User: How can a nanobody grip a largely helical surface where greasy side chains lie among charged and polar ones? The target is a YqcC family protein from Parashewanella.

Target sequence: MTQLIQQKLQLIEQMLKKHDLWSAQTPTTEQLSSTTPFAYDVMPFEQWLQFIFIPKIQFLIDSEQALPSSMSISPMAEHVWGQQAQLEPLIELLKATDTLFND

Starting nanobody: QVQLQESGGGLVQPGGSLRLSCAASGRTSNVWASSWFRQAPGKEREFVAVAYRYSGRTFYADSVQGRFTVSRDDAKNTVYLQMNSLKPEDTAVYYCAIDIMIGVYSNERYWGQGTQVTVSA

Backbone model:
Amino acid sequence: MTQLIQQKLQLIEQMLKKHDLWSAQTPTTEQLSSTTPFAYDVMPFEQWLQFIFIPKIQFLIDSEQALPSSMSISPMAEHVWGQQAQLEPLIELLKATDTLFND
Amino acid sequence: QVQLQESGGGLVQPGGSLRLSCAASGRTSNVWASSWFRQAPGKEREFVAVAYRYSGRTFYADSVQGRFTVSRDDAKNTVYLQMNSLKPEDTAVYYCAIDIMIGVYSNERYWGQGTQVTVSA
Repeated sequence: MTQLIQQKLQLIEQMLKKHDLWSAQTPTTEQLSSTTPFAYDVMPFEQWLQFIFIPKIQFLIDSEQALPSSMSISPMAEHVWGQQAQLEPLIELLKATDTLFND
Repeated sequence: QVQLQESGGGLVQPGGSLRLSCAASGRTSNVWASSWFRQAPGKEREFVAVAYRYSGRTFYADSVQGRFTVSRDDAKNTVYLQMNSLKPEDTAVYYCAIDIMIGVYSNERYWGQGTQVTVSA
């Protein structure tokens, strides 16, 4: 389980980089201070994945804590990227990631 | 809860170095990220650097990239900011912040009280 999740995190990072969605610049102070789900009011979804989601899951793996038993990041991916055919593989990767957590 | 104490600030000449420390105490087991921010007089607080726990991955503001290094000592619950090649524009109160995981979609942030860094000839 943990090894499969680690592989998904690496693939998400690679796909974000491939599609020029991996930011070389850090988020603003306002963006890093958001308390809304996905930080949707201040941060693009890809930056939430880069700066919040991936580091949080990596923290759980490395601290040997239980991974979430419920995960639903792919609906947001469909919302923000669903009209961009070139991003379908990234959306499918996030669907597969949700499935690993929910099983 | 969680208490943060910054230290290491002071007066330094341009080109000099300082090392800031931020020691965390209390409920620190789910700290997943530690950050430094700064605020110059009359300006908004701005991001400086972040270190993610365990992975060692870091990100920096463009203005400090290559001059500042953030690091963690997990055994001491302490985050550091090594500041080299200091410039007058680095003069500010430096604040540490820690992020505690409540869940994947939720977070609790705590702030230190700040430590003054002054860079002048």

Reply: It has to cover the nonpolar patches while giving nearby polar groups partners. Structures and binding outcomes here are computational estimates, and none has been measured. Numbering runs sequentially along each chain, not by an antibody scheme. Each variant is compared with the reference, the best design so far.

User: What does S55->R do in the binder's CDR2?

Reply: Predicted binding is much weaker. Serine grazes target Q58 and D62, and with arginine no reliable pose emerges. The site may lack room for a long side chain.

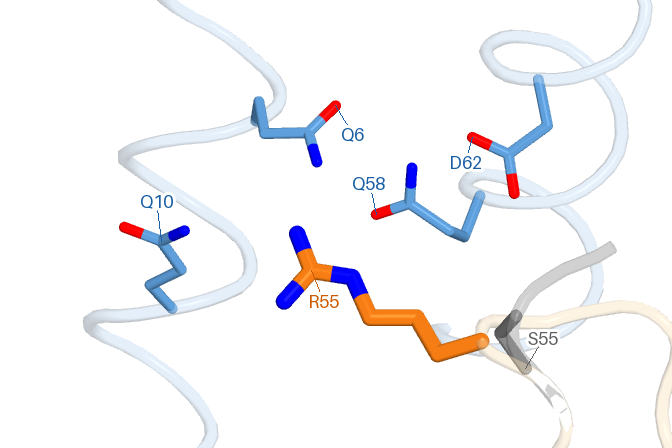
S55->R near target Q58 and D62, with the old side chain gray, the new one orange and target residues blue. Dashes in these pictures mark polar contacts in a single prediction; the text follows the consensus of the predictions, so the two can differ.

User: And R57->K, also in CDR2?

Reply: It is predicted to destabilize the complex, leaving the pose uncertain. Arginine forms a salt bridge with target E13. Lysine keeps the charge, so arginine's reach or forked tip probably matters.

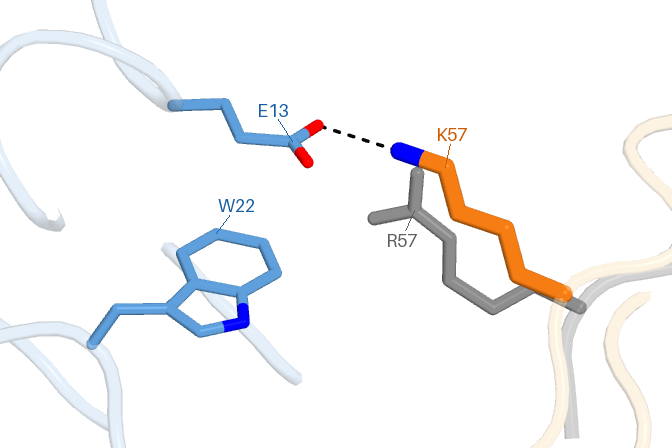
R57->K beside target E13 and W22.

User: What about R109->D in CDR3?

Reply: Predicted binding is about the same, so the reference stays. A hydrogen bond to target L32's backbone gives way to one with target S33, and binder N107 gains one to target K56. Positive charge seems dispensable here.

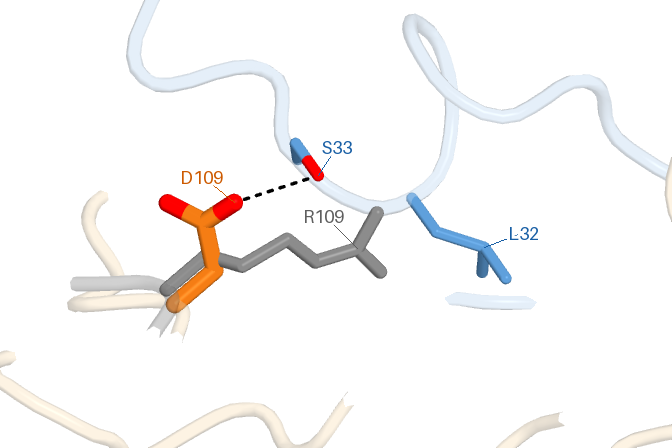
R109->D beside target L32 and S33.

User: Suppose S29->E and V31->A in CDR1 accompany Y54->G and F59->Y in CDR2.

Reply: The modelled interface improves, and this becomes the reference. Binder Y59 keeps the ring's packing on target T26 and F51 and adds a hydrogen bond to target Q50. Binder positions 29 and 31 remain marginal, while glycine gives up tyrosine's packing on target F59, D62 and S63. The hydroxyl may help, but no replacement is isolated.

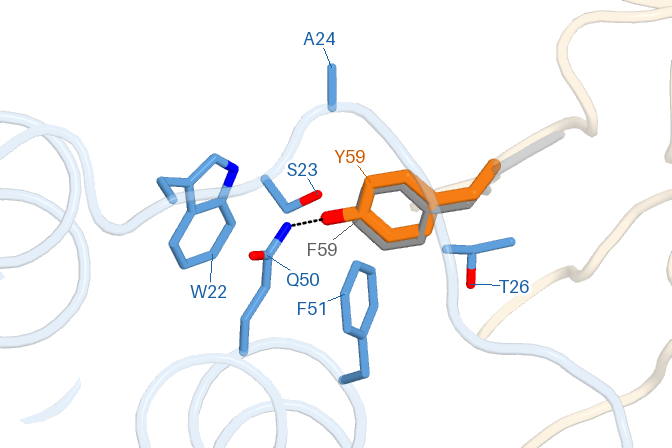
F59->Y among target T26, Q50 and F51.

User: How does N107->H in CDR3 fare?

Reply: The predicted effect is neutral, and it is not kept. Asparagine only brushes the target, whereas histidine packs against and hydrogen-bonds to target K56. These added contacts bring no clear gain.

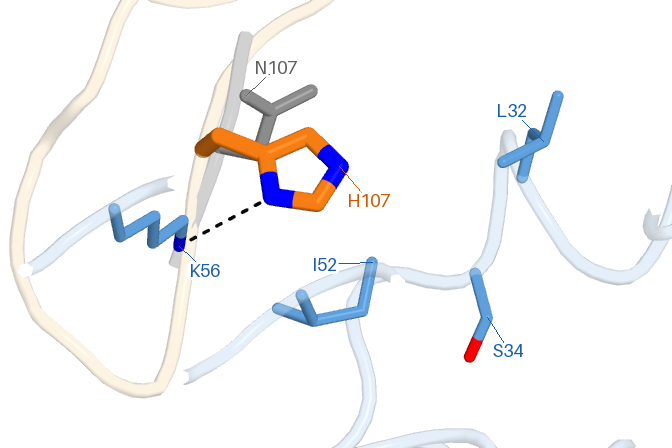
N107->H near target L32, I52 and K56.

User: And Y59->N in CDR2?

Reply: It underperforms in silico. Asparagine still touches target T26 but loses the F51 packing and the Q50 hydrogen bond, suggesting that a small polar group cannot replace the aromatic ring.

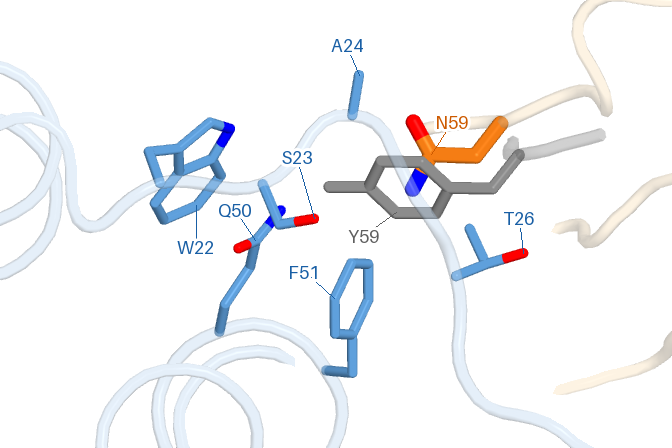
Y59->N near target T26, Q50 and F51.

User: What happens with S55->A in CDR2?

Reply: Predicted binding is stronger, making this the reference. Where serine made glancing contact, alanine packs on target Q58 and its backbone hydrogen-bonds to target D62. A methyl group may let the loop settle closer.

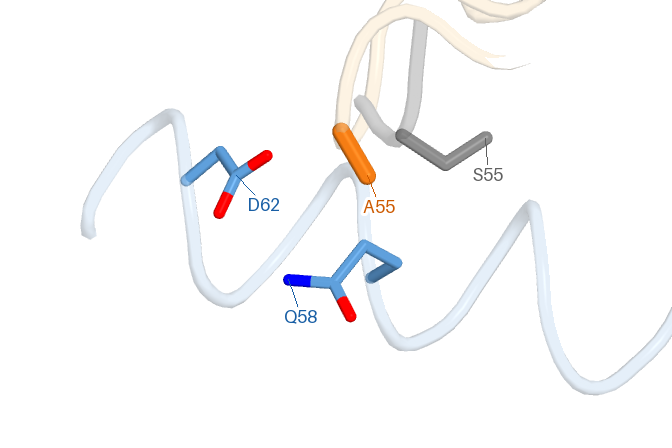
S55->A beside target Q58 and D62.

User: Consider A55->S with I102->R, Y105->L and S106->G in CDR3.

Reply: The modelled interface deteriorates sharply. Serine surrenders alanine's contacts, undoing the previous gain. Leucine still packs on target F38 and W48, glycine keeps the backbone bond to target K56, and binder position 102 has no lasting contact either way. The contacts do not fully explain so large a drop.

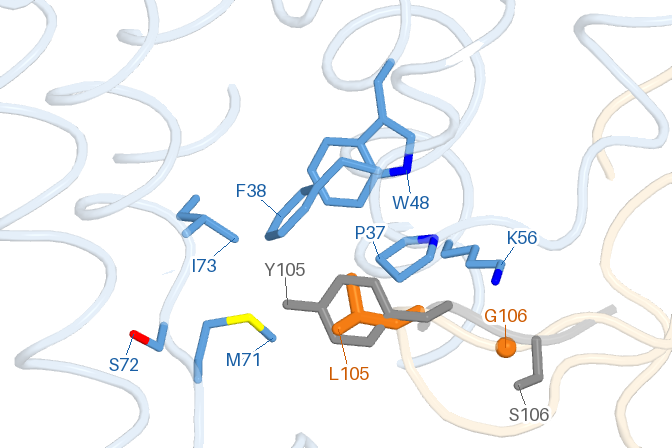
Y105->L and S106->G near target F38, W48 and K56.

User: What about N30->S and W32->F in CDR1, R53->P in CDR2 and R109->K in CDR3?

Reply: The predicted effect is strongly negative. Serine loses the hydrogen bond to target Q65. Tryptophan spans target I52, P55, K56 and F59, but phenylalanine reaches only the last two. Proline retains contact with target F59, and lysine gains a bond to target L32's backbone. Reduced CDR1 coverage is one plausible cause.

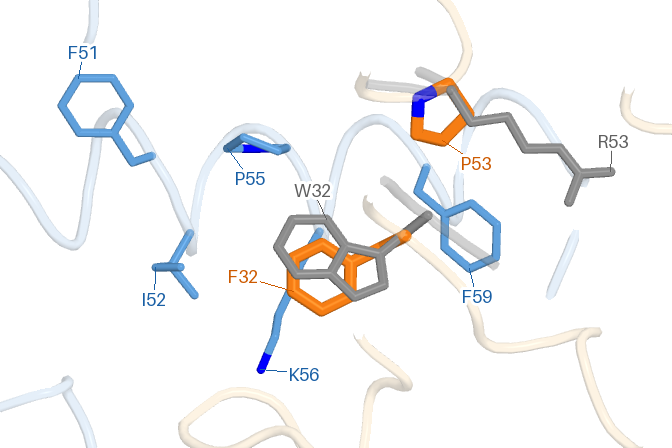
W32->F and R53->P near target I52, P55, K56 and F59.

User: And R53->S, G54->R, A55->L and Y59->L, all in CDR2?

Reply: This variant underperforms badly in silico. Serine still meets target F59, and arginine adds packing on target F59, D62 and S63. However, binder L55 loses alanine's hold on target Q58 and D62, and binder L59 keeps target F51 but loses T26. Bulk at 55 may again be a problem.

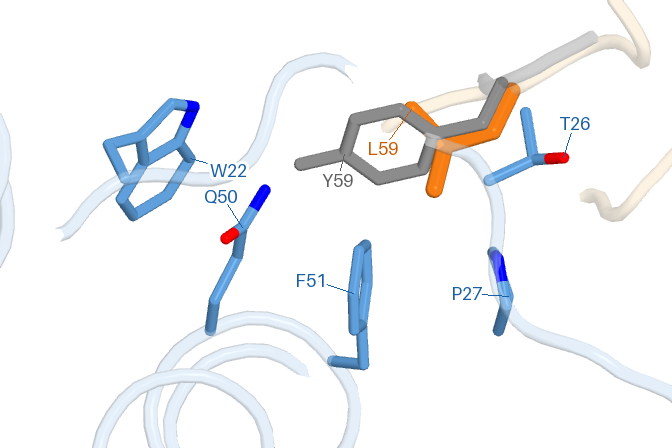
Y59->L near target T26, Q50 and F51.

User: How do W32->F, Y59->F, M101->I and Y105->L fare across the three loops?

Reply: Together they are predicted to destabilize the complex greatly. Binder F32 loses target I52, binder F59 loses target T26, and binder V104 slips off target W48. Isoleucine keeps methionine's partners, target K56, F59 and L60, and leucine keeps tyrosine's. Small packing losses may add up.

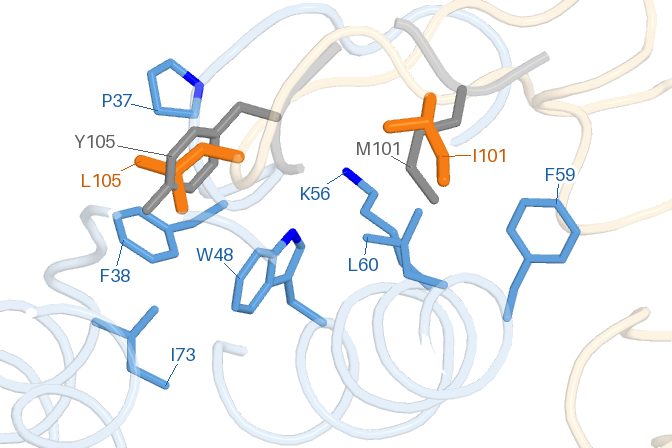
Y105->L and M101->I near target F38, W48, K56, F59 and L60.

User: What of N30->F, Y59->K and Y105->T, one in each loop?

Reply: Predicted binding is far weaker, with no dependable pose. The replacements remove the side chain that bonds to target Q65 and the rings lying on target T26, F51, F38 and W48. Any of these could be responsible.

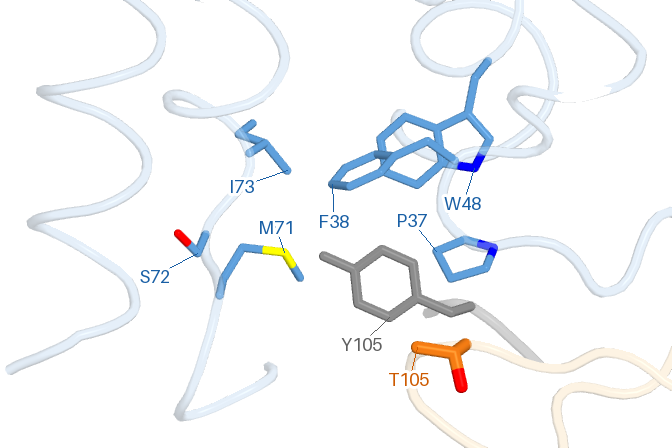
Y105->T, overlaid on the reference pose, near target F38 and W48.

User: Suppose N30->R in CDR1 joins S106->R and N107->H in CDR3.

Reply: This outperforms the reference in silico and replaces it. The arginines preserve the bond to target Q65 and the backbone bond to target K56, respectively. Histidine packs on target I52 and K56 and hydrogen-bonds to K56 and the L32 backbone, while binder E29 gains a backbone bond to target Q65. Histidine alone was neutral earlier, so the gain may depend on its company.

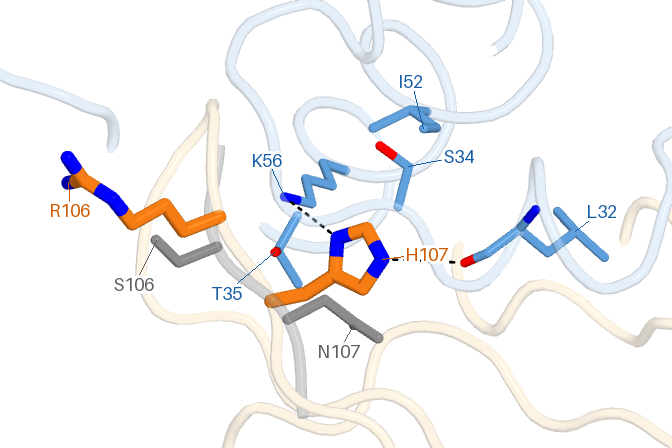
N107->H and S106->R near target L32, I52 and K56.

User: And R30->H, A31->F and W32->V in CDR1, with Y105->W in CDR3?

Reply: The predicted effect is heavily negative, and the pose is unresolved. Valine probably cannot cover tryptophan's patch around target P55, and the larger rings at binder 31 and 105 may crowd the interface. The bond to target Q65 is also at risk.

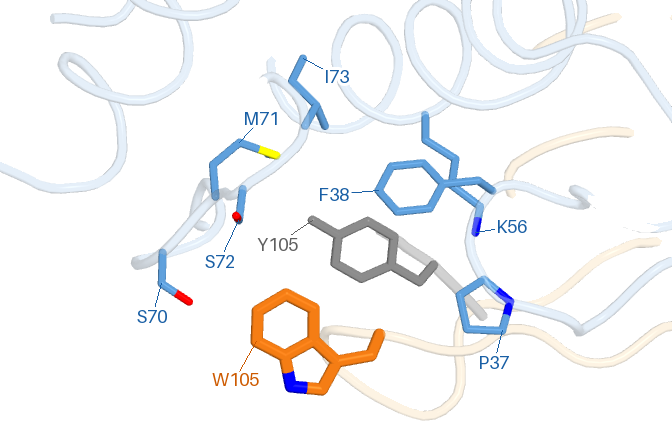
Y105->W, overlaid on the reference pose, near target F38, M71 and S72.

User: What about E29->T, A31->T, Y59->F and R106->Q, spread over the three loops?

Reply: The modelled interface deteriorates. Binder positions 29 and 106 keep their backbone bonds, and 31 stays peripheral. Binder F59 retains target F51 but loses T26 and the Q50 hydrogen bond, which hints that the hydroxyl is useful.

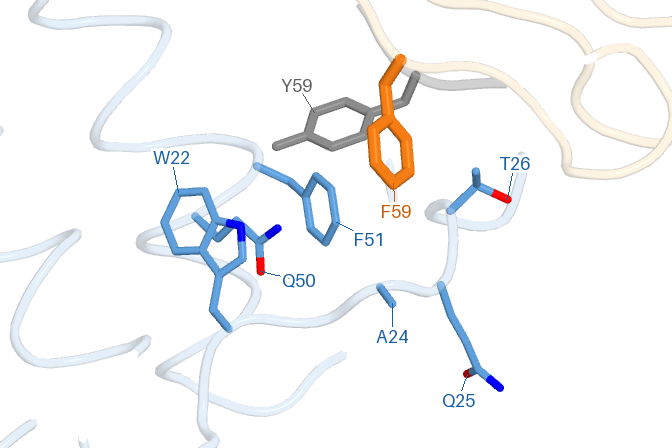
Y59->F near target T26, Q50 and F51.

User: And R30->G and W32->F in CDR1, G54->Y in CDR2 and H107->N in CDR3?

Reply: Predicted binding is much weaker, and no pose is trustworthy. The variant removes the side chain bonding to target Q65, shrinks the ring beside target P55 and gives up the histidine on target K56, while restoring bulk near target D62. Their effects cannot be separated.

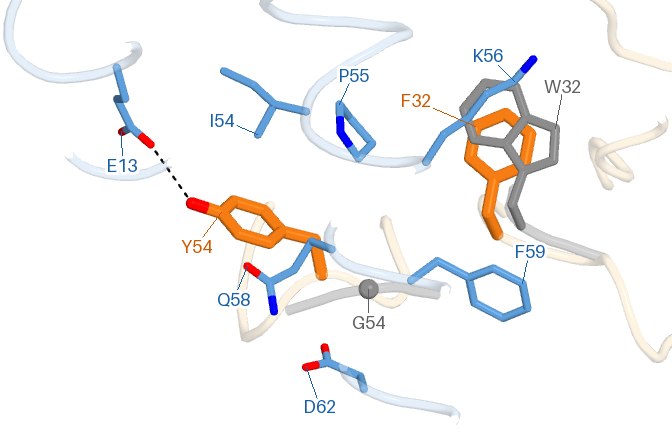
W32->F and G54->Y near target P55, K56, F59 and D62.

User: Which design comes out best overall?

Reply: The one carrying S29->E, N30->R, V31->A, Y54->G, S55->A, F59->Y, S106->R and N107->H. Its predicted binding is far stronger than the start's, with moderate confidence in the interface.

Final sequence: QVQLQESGGGLVQPGGSLRLSCAASGRTERAWASSWFRQAPGKEREFVAVAYRGAGRTYYADSVQGRFTVSRDDAKNTVYLQMNSLKPEDTAVYYCAIDIMIGVYRHERYWGQGTQVTVSA

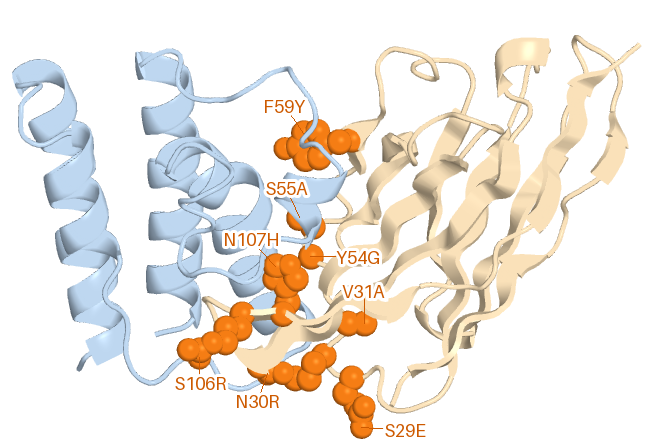
The whole final complex, with the target pale blue, the binder pale orange and changed side chains as orange spheres.

User: So what does this target want from a binder?

Reply: The predictions favor broad nonpolar cover with well-placed polar contacts. Binder W32, Y52 and M101 cover the helical face from target F51 to L60, while binder V104 and Y105 pack around target W48. CDR3 backbone groups hydrogen-bond to target K56.

Single replacements support alanine at binder 55, arginine at 57 facing target E13, and tyrosine over asparagine at 59. Support for W32, Y105, H107 and a hydrogen-bonding side chain at 30 comes from combined changes and is less certain. Binder 109 tolerates charge reversal.

The predictions argue against bulk at 55, lysine at 57, and replacing the aromatic residues at 32, 59 and 105, even with similar side chains.